Q: The target is a DNA methylase N-4/N-6 domain-containing protein, with this sequence: MKYNLVYADPPWRQTKGGLRKTRPNQEKELDYPTLSLEMIKEILKDYDSETLFLWTIDKFLFEAQTMAEELGYKLHARIIWDKENGIAPAFTIRYSHEYLLWFYKTPMNKIDKGMMGKFTTVIREKSTKHSKKPIKAYELIESLYPNLNKIELFARNRREGWDAWGNEIK

The starting minibinder is: SDEEFRAVLKEMVQLAMNGKPEPTPESLEMWREADRLIKRRAGLPDPKFDEAKLLKKMKEFIAFVNSR

A model of the two together, with the target as the first chain:
């Protein structure tokens, strides 16, 4: 099935990613965390589309954008999820947001005409559990594009009106 | 082929997201094929089959996929 819109929350590599060097003759050995960006990119090629909404965090912002641009997408907007998760004394400054990057391939799919000017680039929703994305992200996308064929990749739950690829248990 | 490679990657990720790739002959063969294809695409030699090492890689990948 062909999809007009892809919404993805892929696993980004951990902070210790990179080429693993165990011995001089094994400098080219790769570990799976190093390959995460390449794997995400390859999976997205199988779901080539016209509109892409891609989750990332600040640490991987430029890598995520570069990957999508290498797939032929252009950035339209960076949407901020304000997690409203408070402060934490263990940090110099707490990261309290995540990014939902809005990409398109030319020509950009027109949003629903009734939704012009109705939204800003900040979604405010208190995070409720680790790795769960806000319901307001689904609602935003559904308001912008009520009639596109939509798939969620790396999905952890199912939602009416969306196909899903990921966890099959639910 | 590129299509075959993507199919293997998608299966690996789905198994990991479901939390339990059981070590059956079929799942071990899938993981071995995936490791071989990943290394070939990186220009590395085909890995020797080593069940213990492969199981360790499977566990590391599952942890990675579910870490965030």
């Amino acid at each position: 099935m062909k999809y007009n819109l892809v919404y993805a929350d892929p696993p980004w590599r951990q902070t210790k990613g990179g080429l693993r060097k165990t011995r001089p003759n094994q400098e080219k050995e790769l570990d799976y965390p190093t390959l995460s960006l390449e794997m995400i990119k390859e999976i997205l090629k199988d779901y080539d589309s016209e509109t892409l909404f891609l989750w990332t965090i600040d640490k991987f912002l430029f890598e995520a954008q570069t990957m999508a641009e290498e797939l032929g997408y252009k950035l339209h907007a960076r949407i901020i999820w304000d997690k409203e998760n408070g402060i934490a004394p263990a940090f110099t400054i707490r990261y309290s947001h995540e990014y939902l990057l809005w990409f398109y391939k030319t020509p950009m799919n027109k949003i629903d005409k009734g939704m012009m000017g109705k939204f800003t680039t900040v979604i405010r929703e208190k995070s409720t559990k680790h790795s769960k994305k806000p319901i307001k992200a689904y609602e935003l996308i559904e308001s912008l594009y009520p009639n596109l064929n939509k798939i969620e990749l790396f999905a952890r739950n199912r939602r009416e009106g969306w196909d899903a690829w990921g966890n099959e248990i639910k | 082929s590129d299509e075959e490679f993507r199919a293997v990657l998608k299966e690996m990720v789905q198994l990991a997201m479901n939390g339990k790739p059981e070590p059956t002959p079929e799942s071990l063969e899938m993981w071995r094929e995936a490791d071989r294809l990943i290394k070939r695409r990186a220009g590395l030699p085909d890995p020797k089959f080593d069940e213990a090492k492969l199981l360790k890689k499977m566990k590391e990948f599952i942890a990675f996929v579910n870490s965030r």

A: All structures and binding effects here are computed predictions, which only experiments could confirm.

Q: The first round is K10F, in the binder's first helix. K10 lies against target I43 and W165, forms a salt bridge with D46 and hydrogen-bonds to Y47. What happens?

A: Computed binding goes down, and the variant has no reliable placement. Phenylalanine cannot supply the charged tip that reaches those polar partners, which probably matters. The starting design remains the template, the best so far.

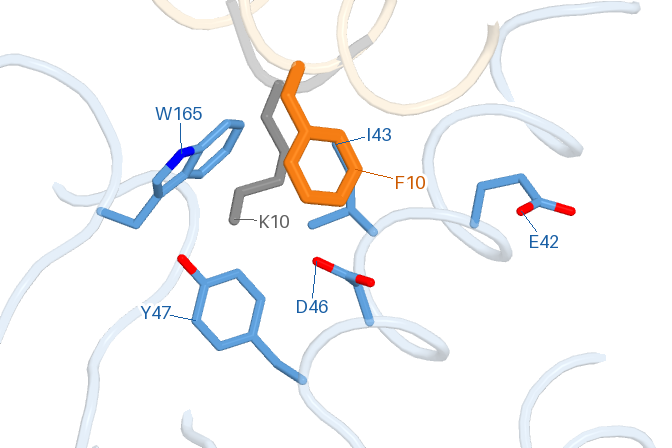
K10F near target I43, D46, Y47 and W165, with the old side chain gray, the new one orange and target residues blue. These views use one predicted model apiece and draw its polar contacts as dashes; the description keeps to bonds found in a majority of the models.

Q: Next is R6E+Q14E+N18P+F64I. Binder R6 pairs with target E42 and D46, Q14 hydrogen-bonds to W165 and G166, N18 meets N167 and E168, and F64 rests against P11, W12 and R13.

A: The modelled interaction gets much weaker, with no dependable pose. Glutamate facing acidic residues and proline within a helix are both plausible causes, but their effects cannot be separated.

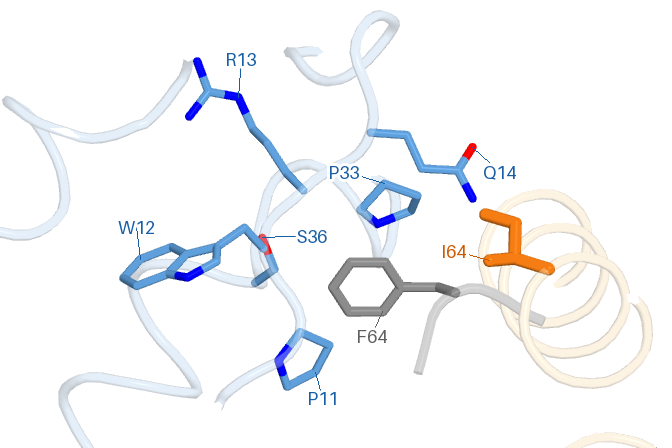
F64I laid onto the earlier pose, near target P11, W12 and R13.

Q: What about L9E+F61M? Binder L9 sits against target M39, E42 and I43, while F61, in the third helix, touches Y32 and M39.

A: This pair is predicted to diminish binding sharply, and the docking becomes uncertain. A negative charge beside hydrophobic side chains and another acid is likely costly, though F61M may contribute.

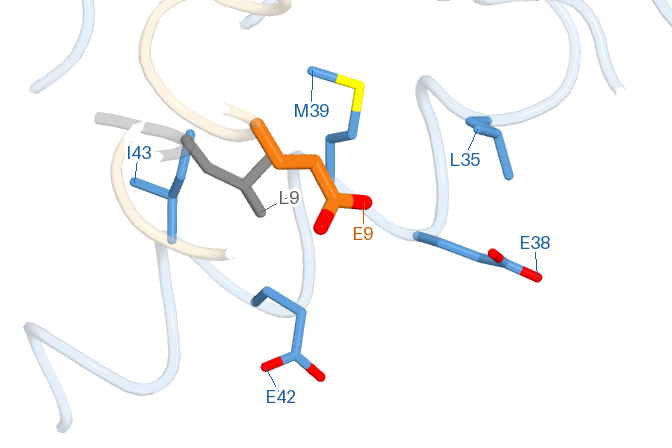
L9E laid onto the earlier pose, near target M39, E42 and I43.

Q: And L9F alone, at that same spot by target M39, E42 and I43?

A: Computed binding goes down. The ring keeps M39 and I43 but loses E42, and binder R6 no longer packs against target D46. The site seems to care about shape as well as hydrophobicity.

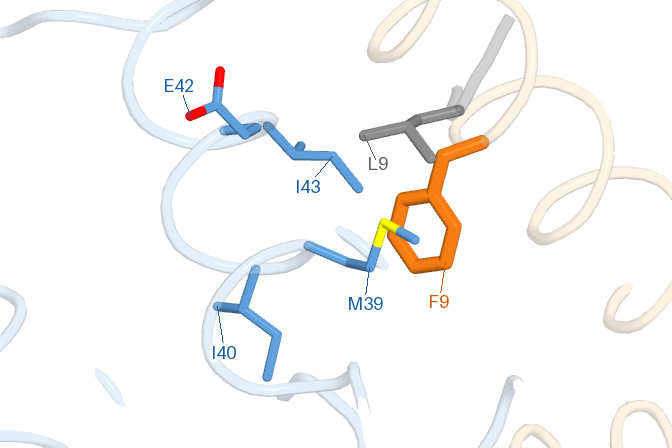
L9F beside target M39, E42 and I43.

Q: Now R6H+K10R+F64Y+R68V. Binder R6 and K10 both pair with target D46, F64 covers P11 through R13, and the terminal R68 touches H130.

A: The modelled interaction gets weaker, and no pose is trustworthy. Histidine, mostly uncharged, would be a poor replacement in the salt bridges of R6, but no single substitution can be blamed.

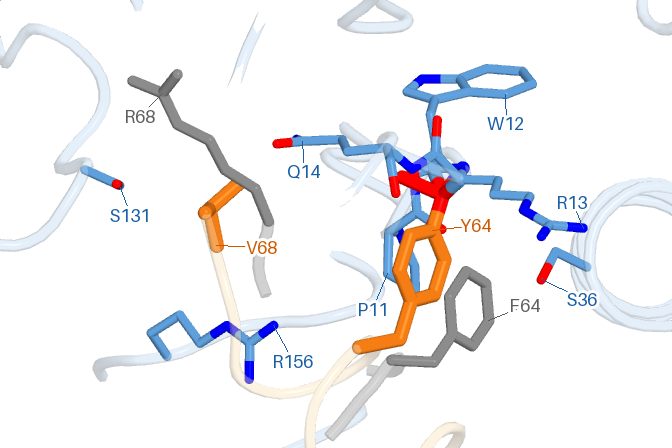
F64Y and R68V with target P11, W12, R13, S131 and R156.

Q: In the binder's second helix, I38 leans on target Y32 and L35. What does I38F do?

A: It is predicted to boost binding. F38 keeps both partners, while binder F64 trades target W12 for M39. The broader aromatic face probably fills this hydrophobic spot more fully. I38F enters the template.

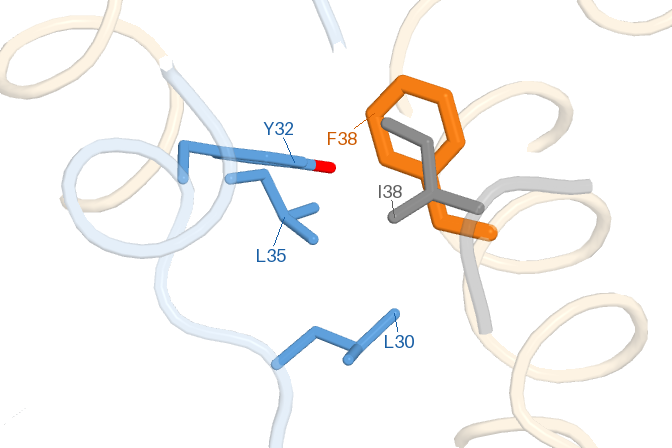
I38F beside target L30, Y32 and L35.

Q: Then comes V13P. Binder V13, in the first helix, nestles against target M39, F154 and W165.

A: Computed binding goes down steeply, leaving no credible pose. Proline lacks the backbone hydrogen that a helix needs, so it likely distorts this stretch of the binding surface.

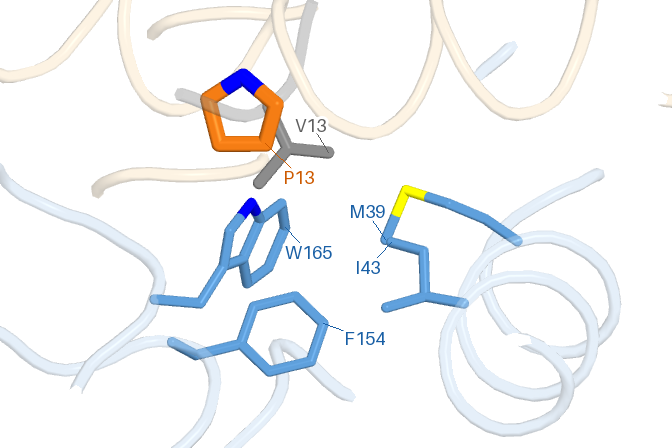
V13P laid onto the earlier pose, near target M39, F154 and W165.

Q: How about W31F? Binder W31, in the second helix, only grazes target Y32.

A: The modelled interaction stays about the same. F31 finds no lasting partner, and binder F64 loses target R13. The tryptophan apparently contributes little, and the template is unchanged.

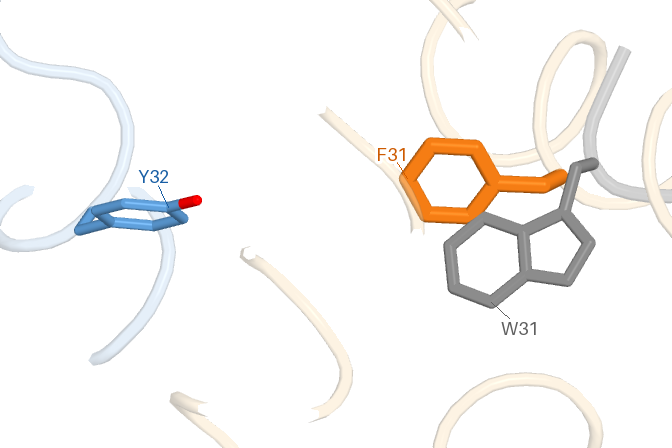
W31F near target Y32.

Q: Next, F5L+R6E. Binder F5 rests on target E42, and R6 forms salt bridges with E42 and D46.

A: Together they are predicted to diminish binding greatly, with no reliable placement. Reversing the charge should turn attraction into repulsion, although F5L may share responsibility.

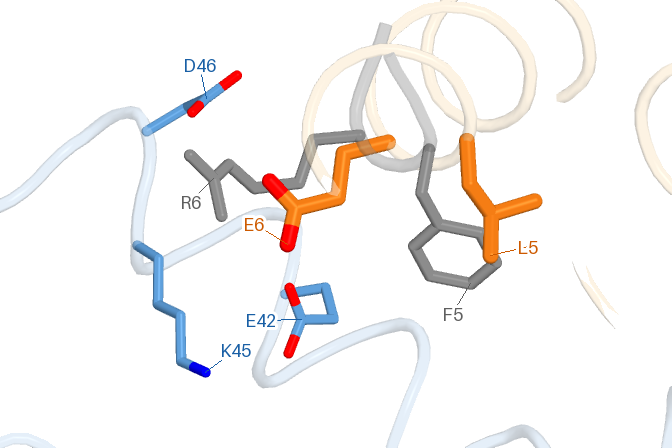
F5L and R6E laid onto the earlier pose, near target E42, K45 and D46.

Q: What of W31F+K57H? Binder W31 brushes target Y32, and K57, in the third helix, lies against it.

A: Computed binding holds roughly steady. F31 now packs against Y32 and hydrogen-bonds to it through the backbone, while H57 only skims target E29, D31 and Y32. Gain and loss may cancel, and neither substitution is adopted.

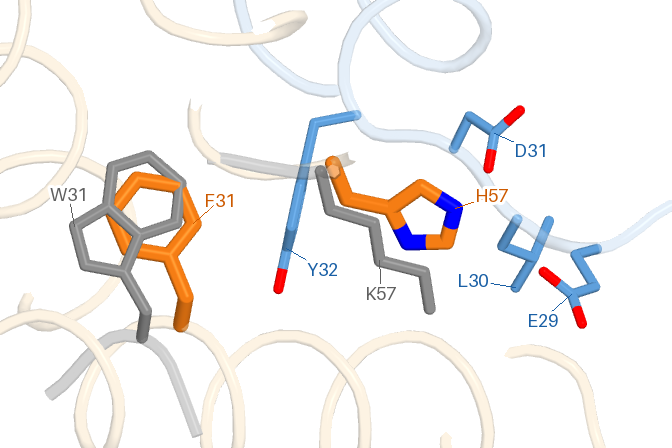
W31F and K57H near target E29, D31 and Y32.

Q: Now Q14R+A42M+K53R+R68F. In the template, binder Q14 hydrogen-bonds to target W165, G166 and E168, A42 touches L30, K53 pairs with E29, and R68 has a salt bridge to D9 and nearby backbone hydrogen bonds.

A: The modelled interaction gets weaker. R14 scarcely reaches G166, M42 and R53 have no stable partners, and F68 lies on target D9, P10 and P11 without the salt bridge. The lost polar contacts probably account for this collectively.

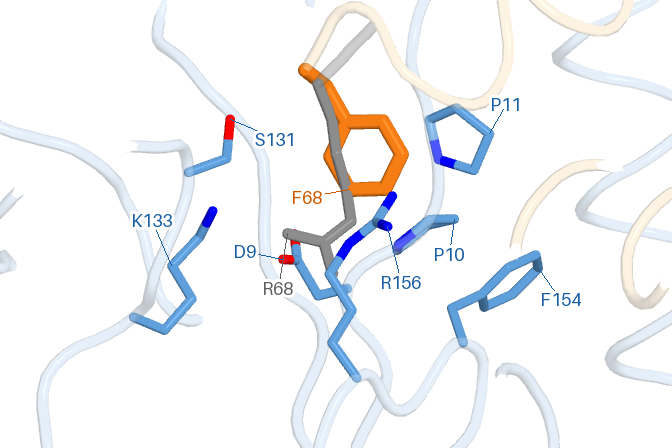
R68F among target D9, P10, P11 and S131.

Q: And L9Q+D35N? Binder L9 contacts target M39 and I43, whereas D35, in the second helix, hardly meets Y32.

A: Computed binding goes down. N35 gains packing and a hydrogen bond to the backbone of Y32, but Q9 loses I43. The lost hydrophobic contact is the likelier cause, consistent with the other replacements of leucine here.

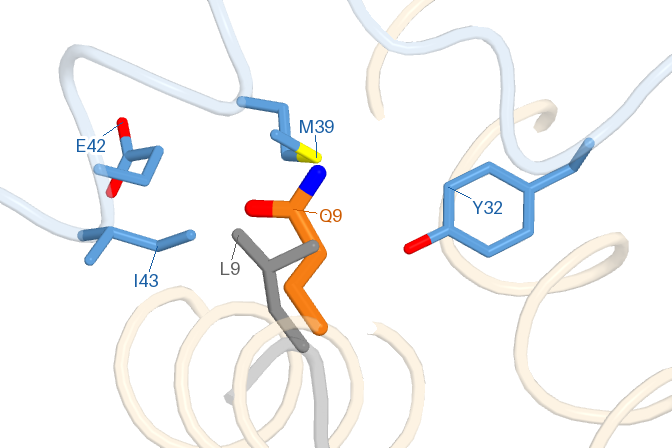
L9Q near target M39, E42 and I43.

Q: What does F5L do alone, given that binder F5 rests on target E42?

A: It is predicted to diminish binding. L5 only just reaches E42, and new contacts from binder F38 to target E38 and M39 do not compensate. The larger ring seems to cover this surface better.

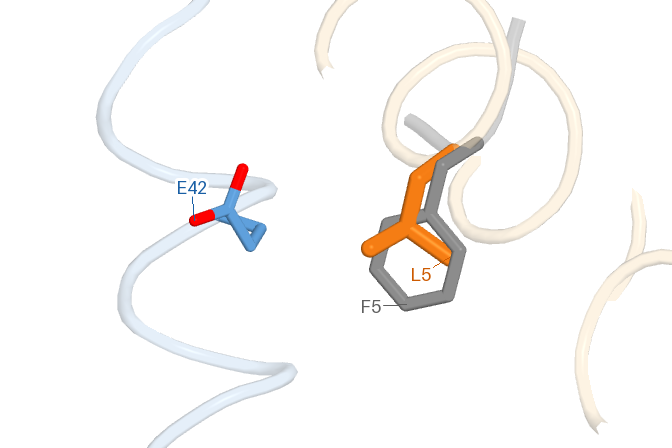
F5L beside target E42.

Q: Next is W31F+A34L+D35T+K57H. Binder W31, A34 and D35 all have marginal contact with target Y32, and K57 packs against it.

A: The modelled interaction gets stronger. F31, L34 and T35 gather on target P33, as does F38, and T35 and H57 touch Y32. Added nonpolar surface around the tyrosine and proline probably helps. Since W31F+K57H made little difference, A34L and D35T look important, individually or in combination with the rest. All four join the template.

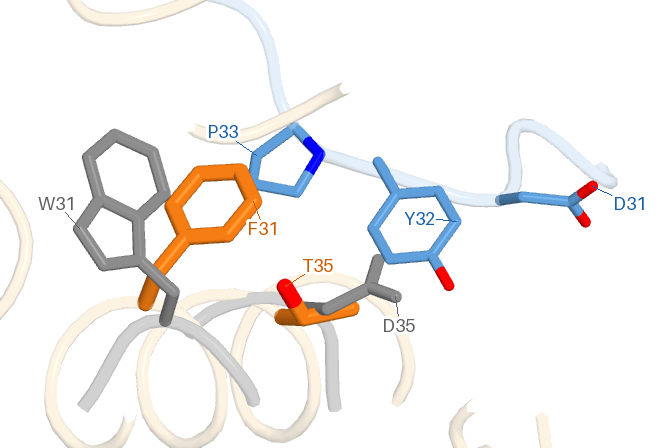
W31F and D35T near target D31, Y32 and P33.

Q: Then F5L+F38H. Binder F5 now touches target M39 and E42, and F38 spans L30, Y32, P33 and M39.

A: Computed binding goes down. L5 has no persistent contact, and H38 retains only P33 and M39. The smaller, more polar ring may suit this patch less, but F5L was already unfavorable alone, so histidine's share is unclear.

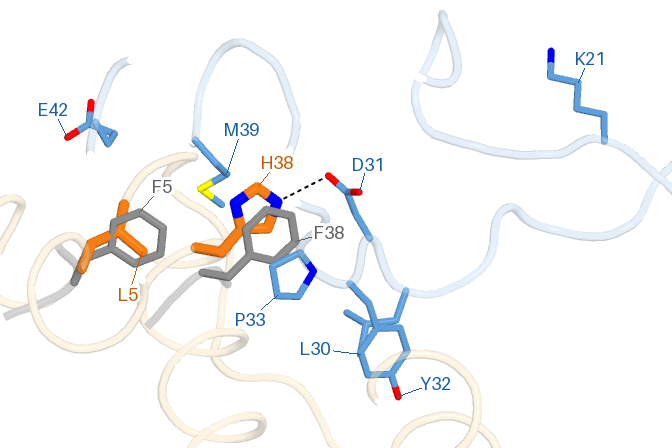
F5L and F38H with target Y32, P33, M39 and E42.

Q: What about K10I? Binder K10 still lies along target I43 and W165, with its tip bonded to D46 and Y47.

A: This is predicted to diminish binding. I10 keeps the packing on I43, D46 and W165 but loses both polar bonds, and binder R6 also loses its salt bridge to D46. As with phenylalanine, hydrophobic contact alone appears insufficient.

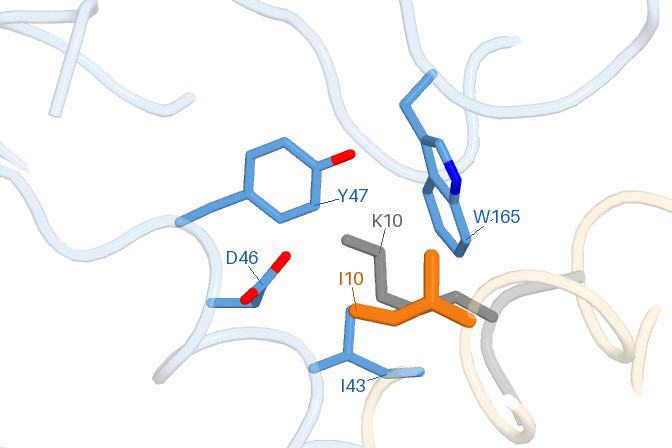
K10I among target I43, D46, Y47 and W165.

Q: Now E60R+F64D, in the third helix. Binder E60 has no regular partner, while F64 packs against target P11 through Q14 and L35.

A: Computed binding goes up, and both substitutions enter the template. R60 merely brushes target T15, and D64 touches only Q14. With so much packing lost, the contacts do not explain the gain, and neither substitution can be credited alone.

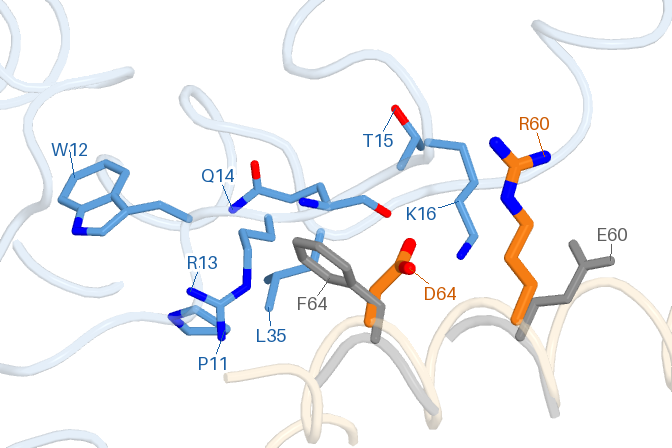
E60R and F64D near target R13, Q14 and T15.

Q: Which design is best overall?

A: The one carrying W31F+A34L+D35T+I38F+K57H+E60R+F64D. Its modelled interaction is much stronger than the starting design's, and its interface is predicted with confidence.

Its sequence is: SDEEFRAVLKEMVQLAMNGKPEPTPESLEMFRELTRLFKRRAGLPDPKFDEAKLLKHMKRFIADVNSR

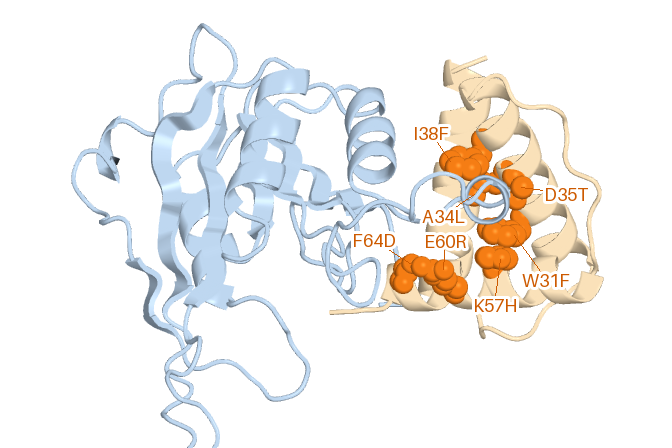
The final complex, with the target pale blue, the binder pale orange and side chains that differ from the start as orange spheres.

Q: So what does this target want from a binder?

A: The predictions favor keeping the first helix intact. That means an aromatic F5 over target M39 and E42, leucine at 9 against M39 and I43, and positive R6 and K10 facing the acidic E42 and D46. Hydrophobic V13 and M17 cover target F154 and W165, while the amides of Q14 and N18 hydrogen-bond around G166 and E168.

On the second helix, they favor an aromatic F38, with F31, L34 and T35 building a largely nonpolar surface around target Y32 and P33. The third helix also supports this region, and its position 64 need not be aromatic.

They argue against proline in the first helix, acids at binder positions 6 and 9, polar or bulkier replacements for L9, a smaller side chain at 5, and trading the charge of K10 for hydrophobic bulk.